User: What is the target, and where does the binder sit?

Model: The target is a carrier domain-containing protein from Bacteroidota, possibly just one domain of it. A 72-residue minibinder lays two helices across a mostly helical site, where a hydrophobic patch is bordered by charged residues. All structures and outcomes here are computed predictions, untested by experiment.

User: Here is the target sequence: MADTAVREALKDRLTERLSRLGLTPDDLTDDLDLVRSGILDSLSFVDLITDLEGATGKQVDLERALGHRKATTVAGVISMFVDA

And the starting binder: NFFALFSKSEQKIIMDILRQILKAIADAIFERMRRAEKEEEEEKEKLLEEIRELLKEFEVYLNMLRETFKLQ

Here is the predicted structure of the unmutated complex.
């Protein structure tokens, strides 16, 4: 339930970028890797994370952040955020 | 907040610089993550340690960006 706000904010932030690639927010399945797929690069990933912190009032937990294989999937990104 | 000493335009420049630094660190982390998936034992452990060091640096600059963002 807490993850719903982050998921919706993620969809909102990615809608325009997805549209330019011919995709929709429905294409954001949990195991889709946002960086390896080319949807995001390092630049846009950092911007996304900071935008999501502002939009949701949550912070990235660096223990959950980068450093594991699935960190940059849709589910991985959502899981980085904890109540501040 | 140290960043309150700067004008709004200066704060935006500082935020841009911090974003560039964070992007470089993230790029280094992603590259090592991809390499670590392909490696075994000793080399993988070495890459994971490098990632941990890069995450420490990432945290420093992310905290600075968070502090500057609060002023917006």

Does the Q20F/K23L/M33W/E37W variant gain or lose affinity?

Model: It loses a great deal of predicted affinity. In the starting binder, K23 rests against target S42 and L43, and E37 forms a salt bridge with target R36, while Q20 and M33 contribute little contact. The variant has no reliable pose, so the lost charge pair is only one possible cause.

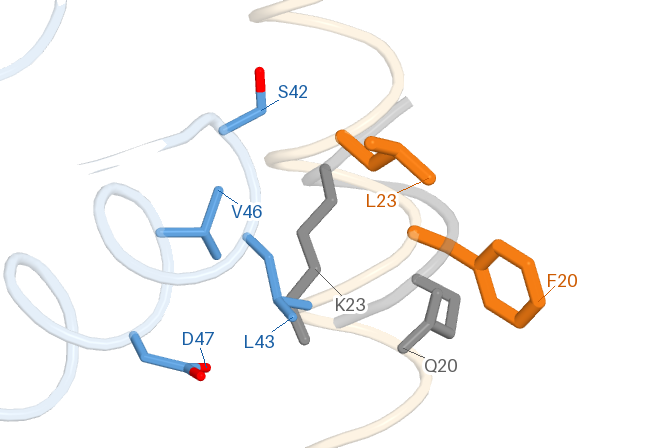
K23L and Q20F are overlaid on the earlier pose near target S42, L43, V46 and D47, with old side chains gray, new ones orange and target residues blue. Each close-up shows one of several predicted models, with close polar atoms joined by dashes; only those that persist from model to model count as bonds in the text.

User: Would R19A/I29V/E37F/L62E bind better or worse than the starting design?

Model: Far worse, by prediction. Binder R19 and E37 pair with target D47 and R36, and neither alanine nor phenylalanine can form those salt bridges. No dependable placement emerges to show what replaces them.

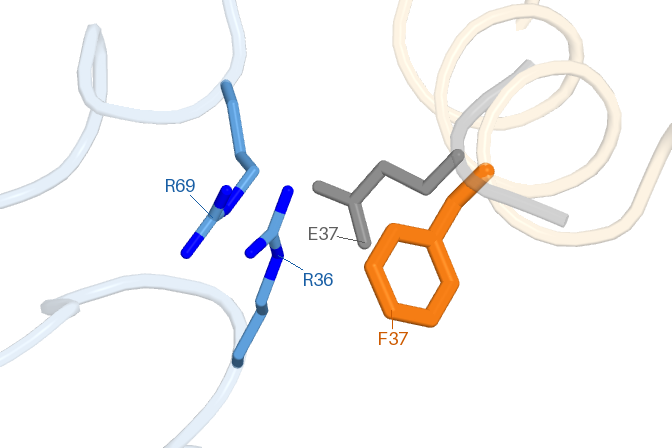
E37F is overlaid on the earlier pose beside target R36 and R69.

User: Tell me if L22V/D27T compromises binding.

Model: Yes, modelled binding is severely compromised. Binder L22 packs against target V46, and D27 hydrogen-bonds to target S42. Both replacements branch close to the backbone, which may cost reach and helix stability, though the new pose is uncertain.

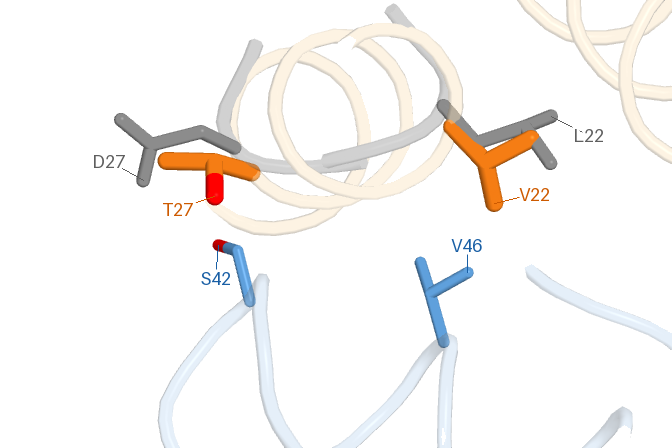
D27T and L22V are overlaid on the earlier pose near target S42 and V46.

User: Say whether R19N/L48T/F58D/E59W raises binding.

Model: It doesn't; it lowers predicted binding. The binder gives up R19's bridge to target D47, and an acid replaces the F58 ring that covers target V46. Charge generally suits such a nonpolar spot poorly, but there is no trustworthy pose to confirm this.

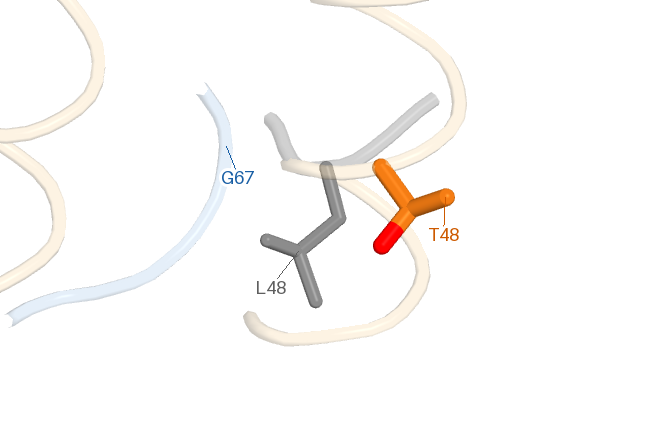
L48T is overlaid on the earlier pose beside target G67.

User: Does Q20M/A26N/L62S/R66T gain or lose affinity?

Model: It loses heavily in the predictions. Binder R66 bridges to target E53, leans on Q59 and hydrogen-bonds to the backbone of V60. Threonine is probably too short for those jobs, although four swaps and an unresolved pose leave the cause open.

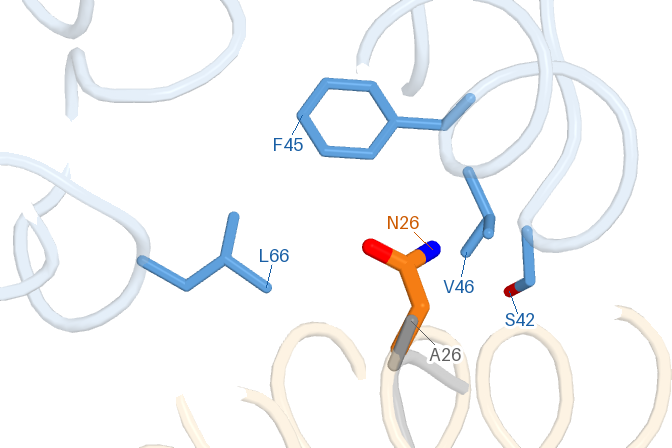
A26N is overlaid on the earlier pose among target S42, F45, V46 and L66.

User: Would Q20M/A26L/K70A bind better or worse?

Model: Better, as modelled, and it becomes the current lead. Binder A26 only grazes the target, whereas leucine packs against target S42 and F45. Binder M20 gains a contact with target L43, and position 70 stays uninvolved. Fuller hydrophobic coverage is a plausible reason, though no swap is isolated.

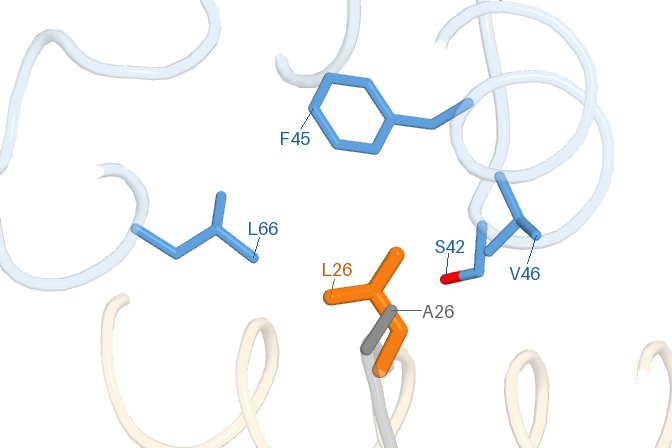
A26L is shown with target S42, F45, V46 and L66.

User: Does R19K/L22F/R66K compromise binding?

Model: Yes, predicted binding falls sharply. The binder's arginines pair with target D47 and E53, and lysine keeps their charge but offers fewer hydrogen bonds. Phenylalanine might also crowd target V46, where binder L22 fits. Without a settled pose, both ideas are inferences.

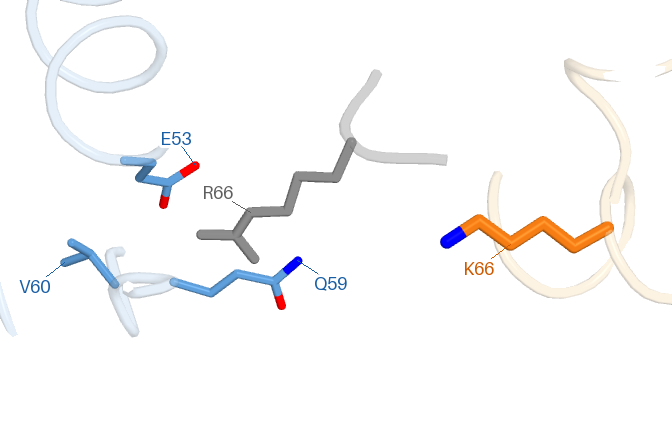
R66K is overlaid on the earlier pose near target E53, Q59 and V60.

User: Does R19K/E37W/E59K raise binding?

Model: No, it greatly lowers computed binding. In the current lead, E37 bridges to target R36 and R69, which tryptophan cannot do, and R19 engages target L43 and D47. Reversing binder E59 might ease repulsion from target D61, yet the combination yields no reliable placement.

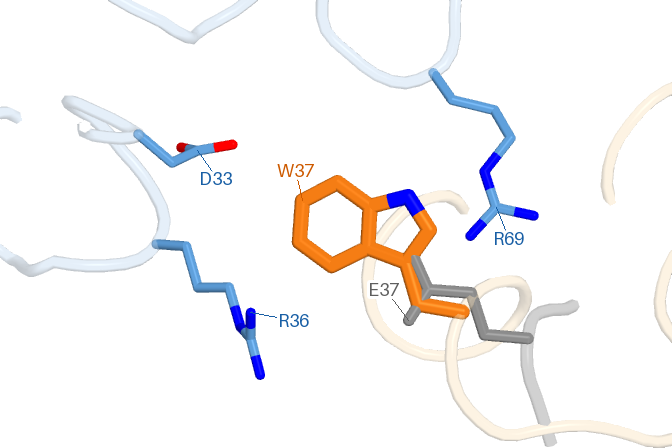
E37W is shown with target D33, R36 and R69.

User: Does I13E/D27S/E41G/L55A gain or lose affinity?

Model: It is expected to lose a lot. The swaps shorten binder D27, which bonds to target S42, and binder L55, which lies against target E63 and L66. The other two positions have no stable contact beforehand, and the variant's pose is too uncertain to assign blame.

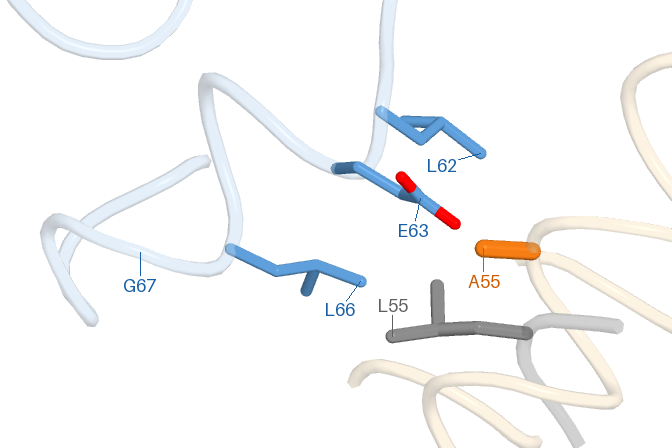
L55A is shown with target L62, E63, L66 and G67.

User: Would M15K/L55A bind better or worse than the current lead?

Model: Better, by prediction, so both swaps carry forward. Binder A55 only brushes target E63 and L66, where leucine packs, and position 15 stays off the interface. Meanwhile, binder I51 reaches target L66, and binder L26 takes over target V46 from F58. The helices may settle differently, but the contacts don't clearly explain the gain. It does suggest that L55A alone doesn't account for the previous round's loss.

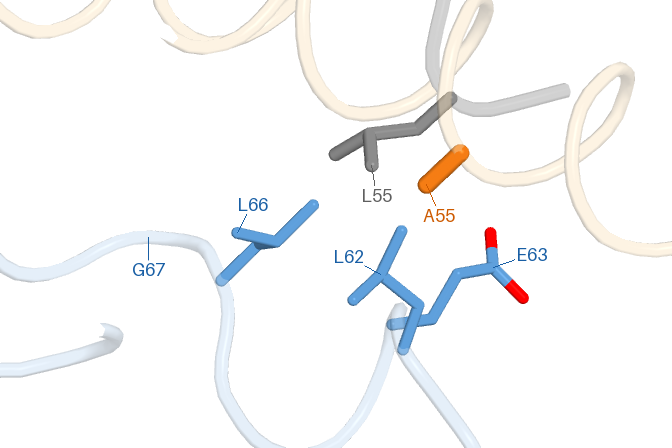
L55A appears beside target L62, E63, L66 and G67.

User: Tell me if R19Q/K23I/F30I/A55G compromises binding.

Model: Yes, severely, according to the predictions. Binder F30 nestles among target V35, S42, F45 and T72, a space isoleucine probably fills less well. Glutamine also forfeits the salt bridge to target D47, and glycine can loosen a helix. No convincing pose separates these effects.

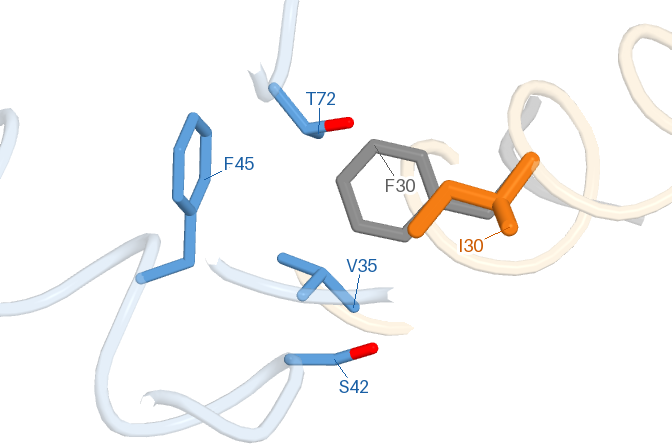
F30I is shown among target V35, S42, F45 and T72.

User: Say whether L26M/R66K raises binding.

Model: It doesn't; modelled binding drops steeply. Binder M26 retains leucine's contacts with target F45 and V46. Binder K66 still pairs with target E53 but loses Q59 and the backbone bond to V60. This suggests that arginine supplies more than charge, though methionine may share the blame.

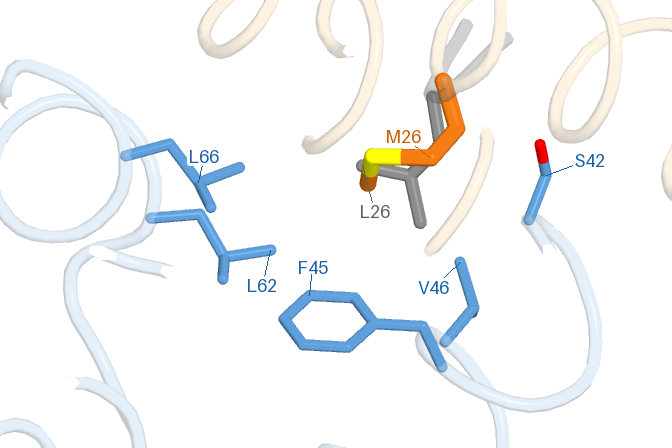
L26M is shown with target S42, F45, V46, L62 and L66.

User: Does L22I/M33N/E59K/L62R gain or lose affinity?

Model: It loses predicted affinity. Binder R62 gains bonds to target T50 and E53, and N33 bonds to the backbone of target L66. However, binder residue 22 shifts from target V46 to L43, and binder L26 and F30 both leave target F45. The new polar contacts apparently don't repay the disturbed central packing.

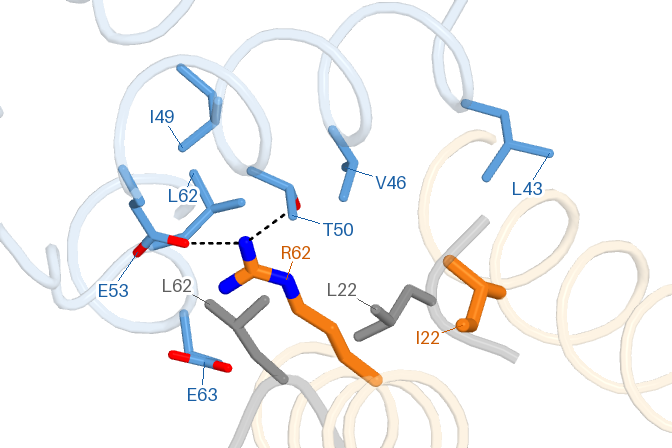
L62R and L22I are shown with target L43, V46, T50 and E53.

User: Would D27E/L48F/K56E/F58N bind better or worse?

Model: Far worse, as computed. Binder F58 now packs against target I49 and L62, nonpolar neighbours ill suited to asparagine. Lengthening binder D27 could upset its bond to target S42, and E56 could repel target E63. The new contacts cannot be reliably placed.

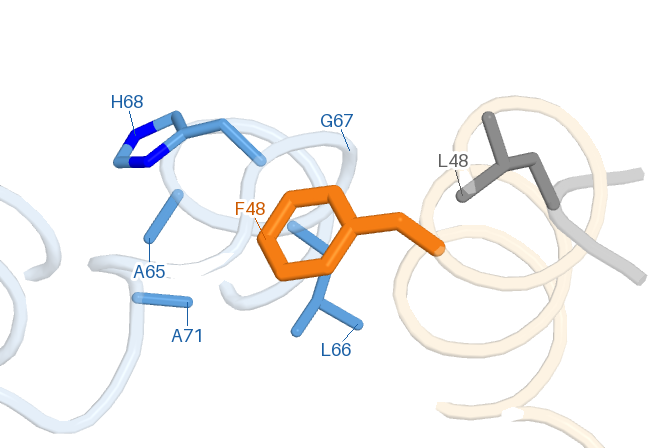
L48F is overlaid on the earlier pose near target L66, G67 and H68.

User: Does E37Y/F58I/F69T compromise binding?

Model: Yes, the predicted loss is large. Binder Y37 touches target R36 without glutamate's salt bridge, I58 keeps target L62 but loses I49, and T69 gives up a faint contact with target T50. Binder L26 also leaves target F45, so several losses may add up.

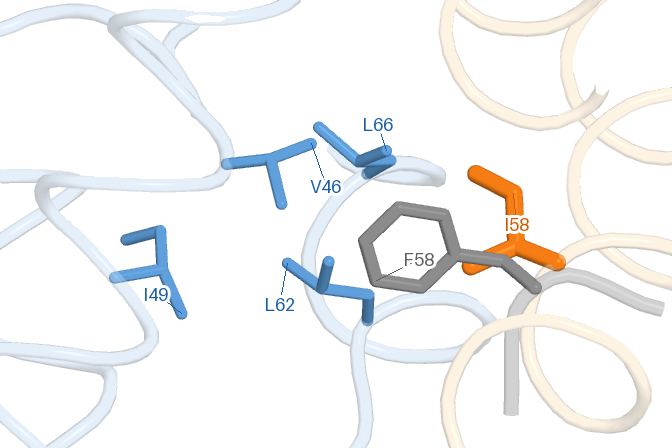
F58I is shown with target V46, I49, L62 and L66.

User: Does D27M/E37Y raise binding?

Model: No, it lowers expected binding drastically. The binder loses two acids, one hydrogen-bonded to target S42 and one paired with target R36. Their polar interactions seem valuable, though no firm pose shows what the replacements do.

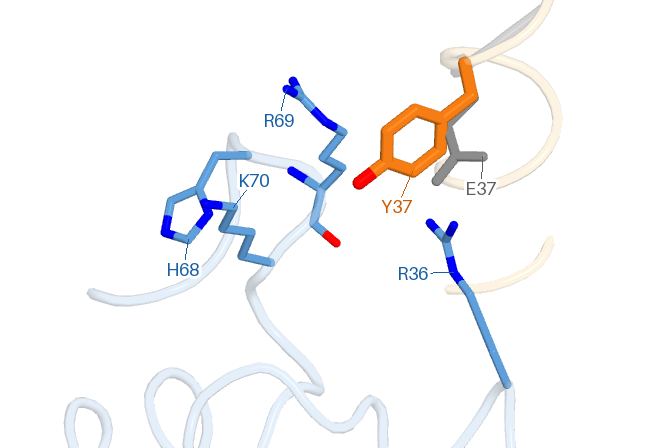
E37Y is overlaid on the earlier pose near target R36 and R69.

User: Does R34F/E41G/E59S/F69I gain or lose affinity?

Model: It gains predicted affinity and becomes the current lead. Binder R34 has no lasting contact, whereas phenylalanine lies against target V35 and R36. Binder I69 packs against target T50, which F69 only skims. Binder S59 grazes target E63, G41 stays clear, and D27 adds a backbone hydrogen bond with target S42. Extra packing at both ends of the interface may explain the gain, but the four swaps share the credit.

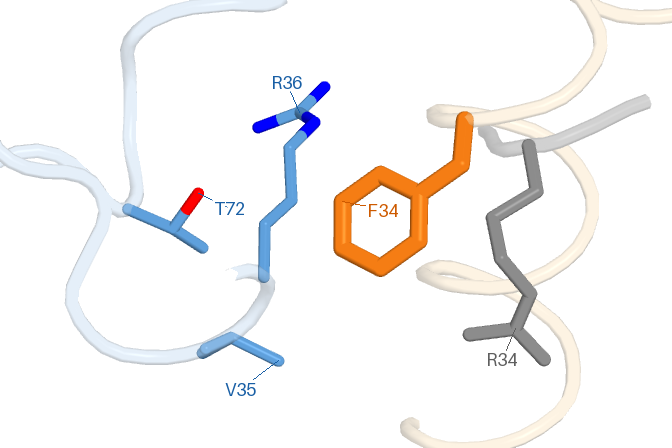
R34F is shown with target V35, R36 and T72.

User: Would L26I/A55S bind better or worse than the current lead?

Model: Worse, in the predictions. Binder I26 keeps target S42 and F45 but trades L66 for V46, and S55 touches target E63 less than alanine now does. Binder D27 loses its backbone bond with target S42, and F58 leaves target V46. Side-chain shape may matter here as much as hydrophobicity.

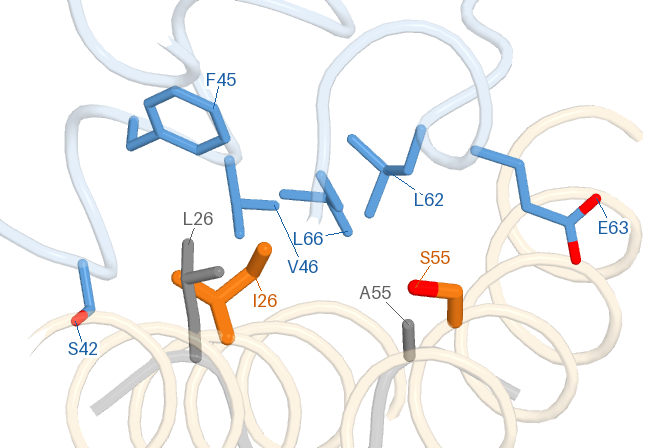
L26I and A55S are shown with target S42, F45, V46, E63 and L66.

User: Tell me if K23F/K56R compromises binding.

Model: Yes, modelled binding suffers greatly. Binder F23 keeps lysine's contact with target L43 and adds S42, but binder R19 and M20 both lose target L43, and L26 loses target S42. Binder position 56 only brushes target E63 either way. The ring may be displacing its neighbours, although it is not tested alone.

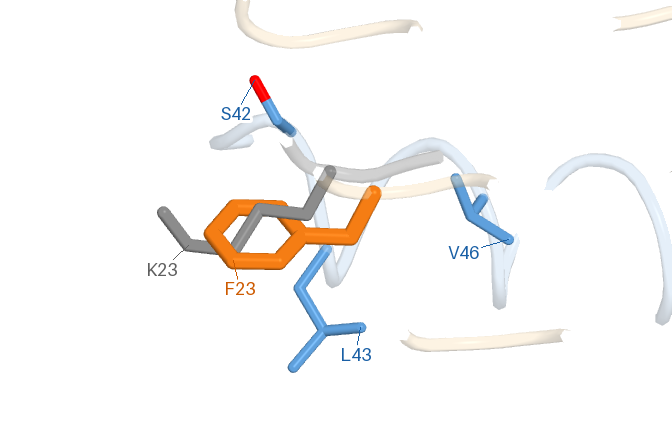
K23F is shown with target S42, L43 and V46.

User: Which design comes out best overall?

Model: The design carrying Q20M/A26L/K70A, M15K/L55A and R34F/E41G/E59S/F69I. It is predicted to bind far better than the start, with a confidently modelled interface.

Its sequence is: NFFALFSKSEQKIIKDILRMILKAILDAIFERMFRAEKEEGEEKEKLLEEIRELAKEFSVYLNMLRETIALQ

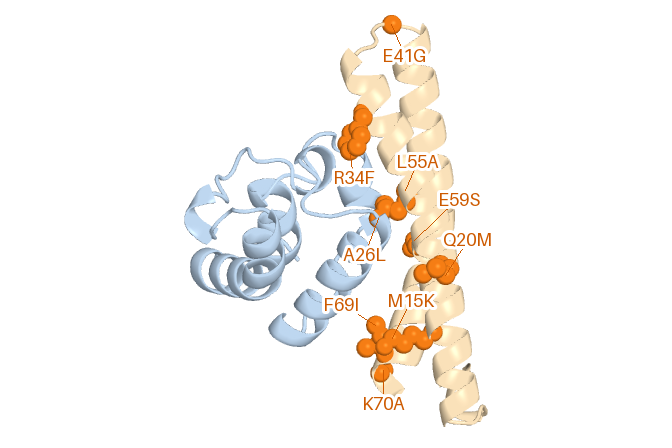
The final complex shows the target in pale blue and the binder in pale orange, with side chains that differ from the start as orange spheres.

User: What does this target want from a binder?

Model: The predictions favor a closely fitted hydrophobic centre. Binder leucines at 22 and 26 and phenylalanines at 30 and 58 together cover target V35, F45, V46, L62 and L66. Nonpolar side chains extend that patch, with binder M20 on target L43, F34 on target V35 and R36, and I69 on target T50. A small alanine suffices at binder position 55.

Around the centre, they favor specific polar partners: binder R19 for target D47, D27 for target S42, E37 for target R36, and R66 for target E53 and the V60 backbone. Every variant that alters one of these fares worse, though always alongside other swaps.

The predictions argue against exchanging those acids for hydrophobic residues, treating lysine as equivalent to arginine, or putting polar residues at binder positions 26 and 58. They also caution against valine or isoleucine in place of the central leucines and phenylalanines, and against a hydrophobic replacement for binder K23. New contacts appear most useful when the packing around target F45 and L43 survives.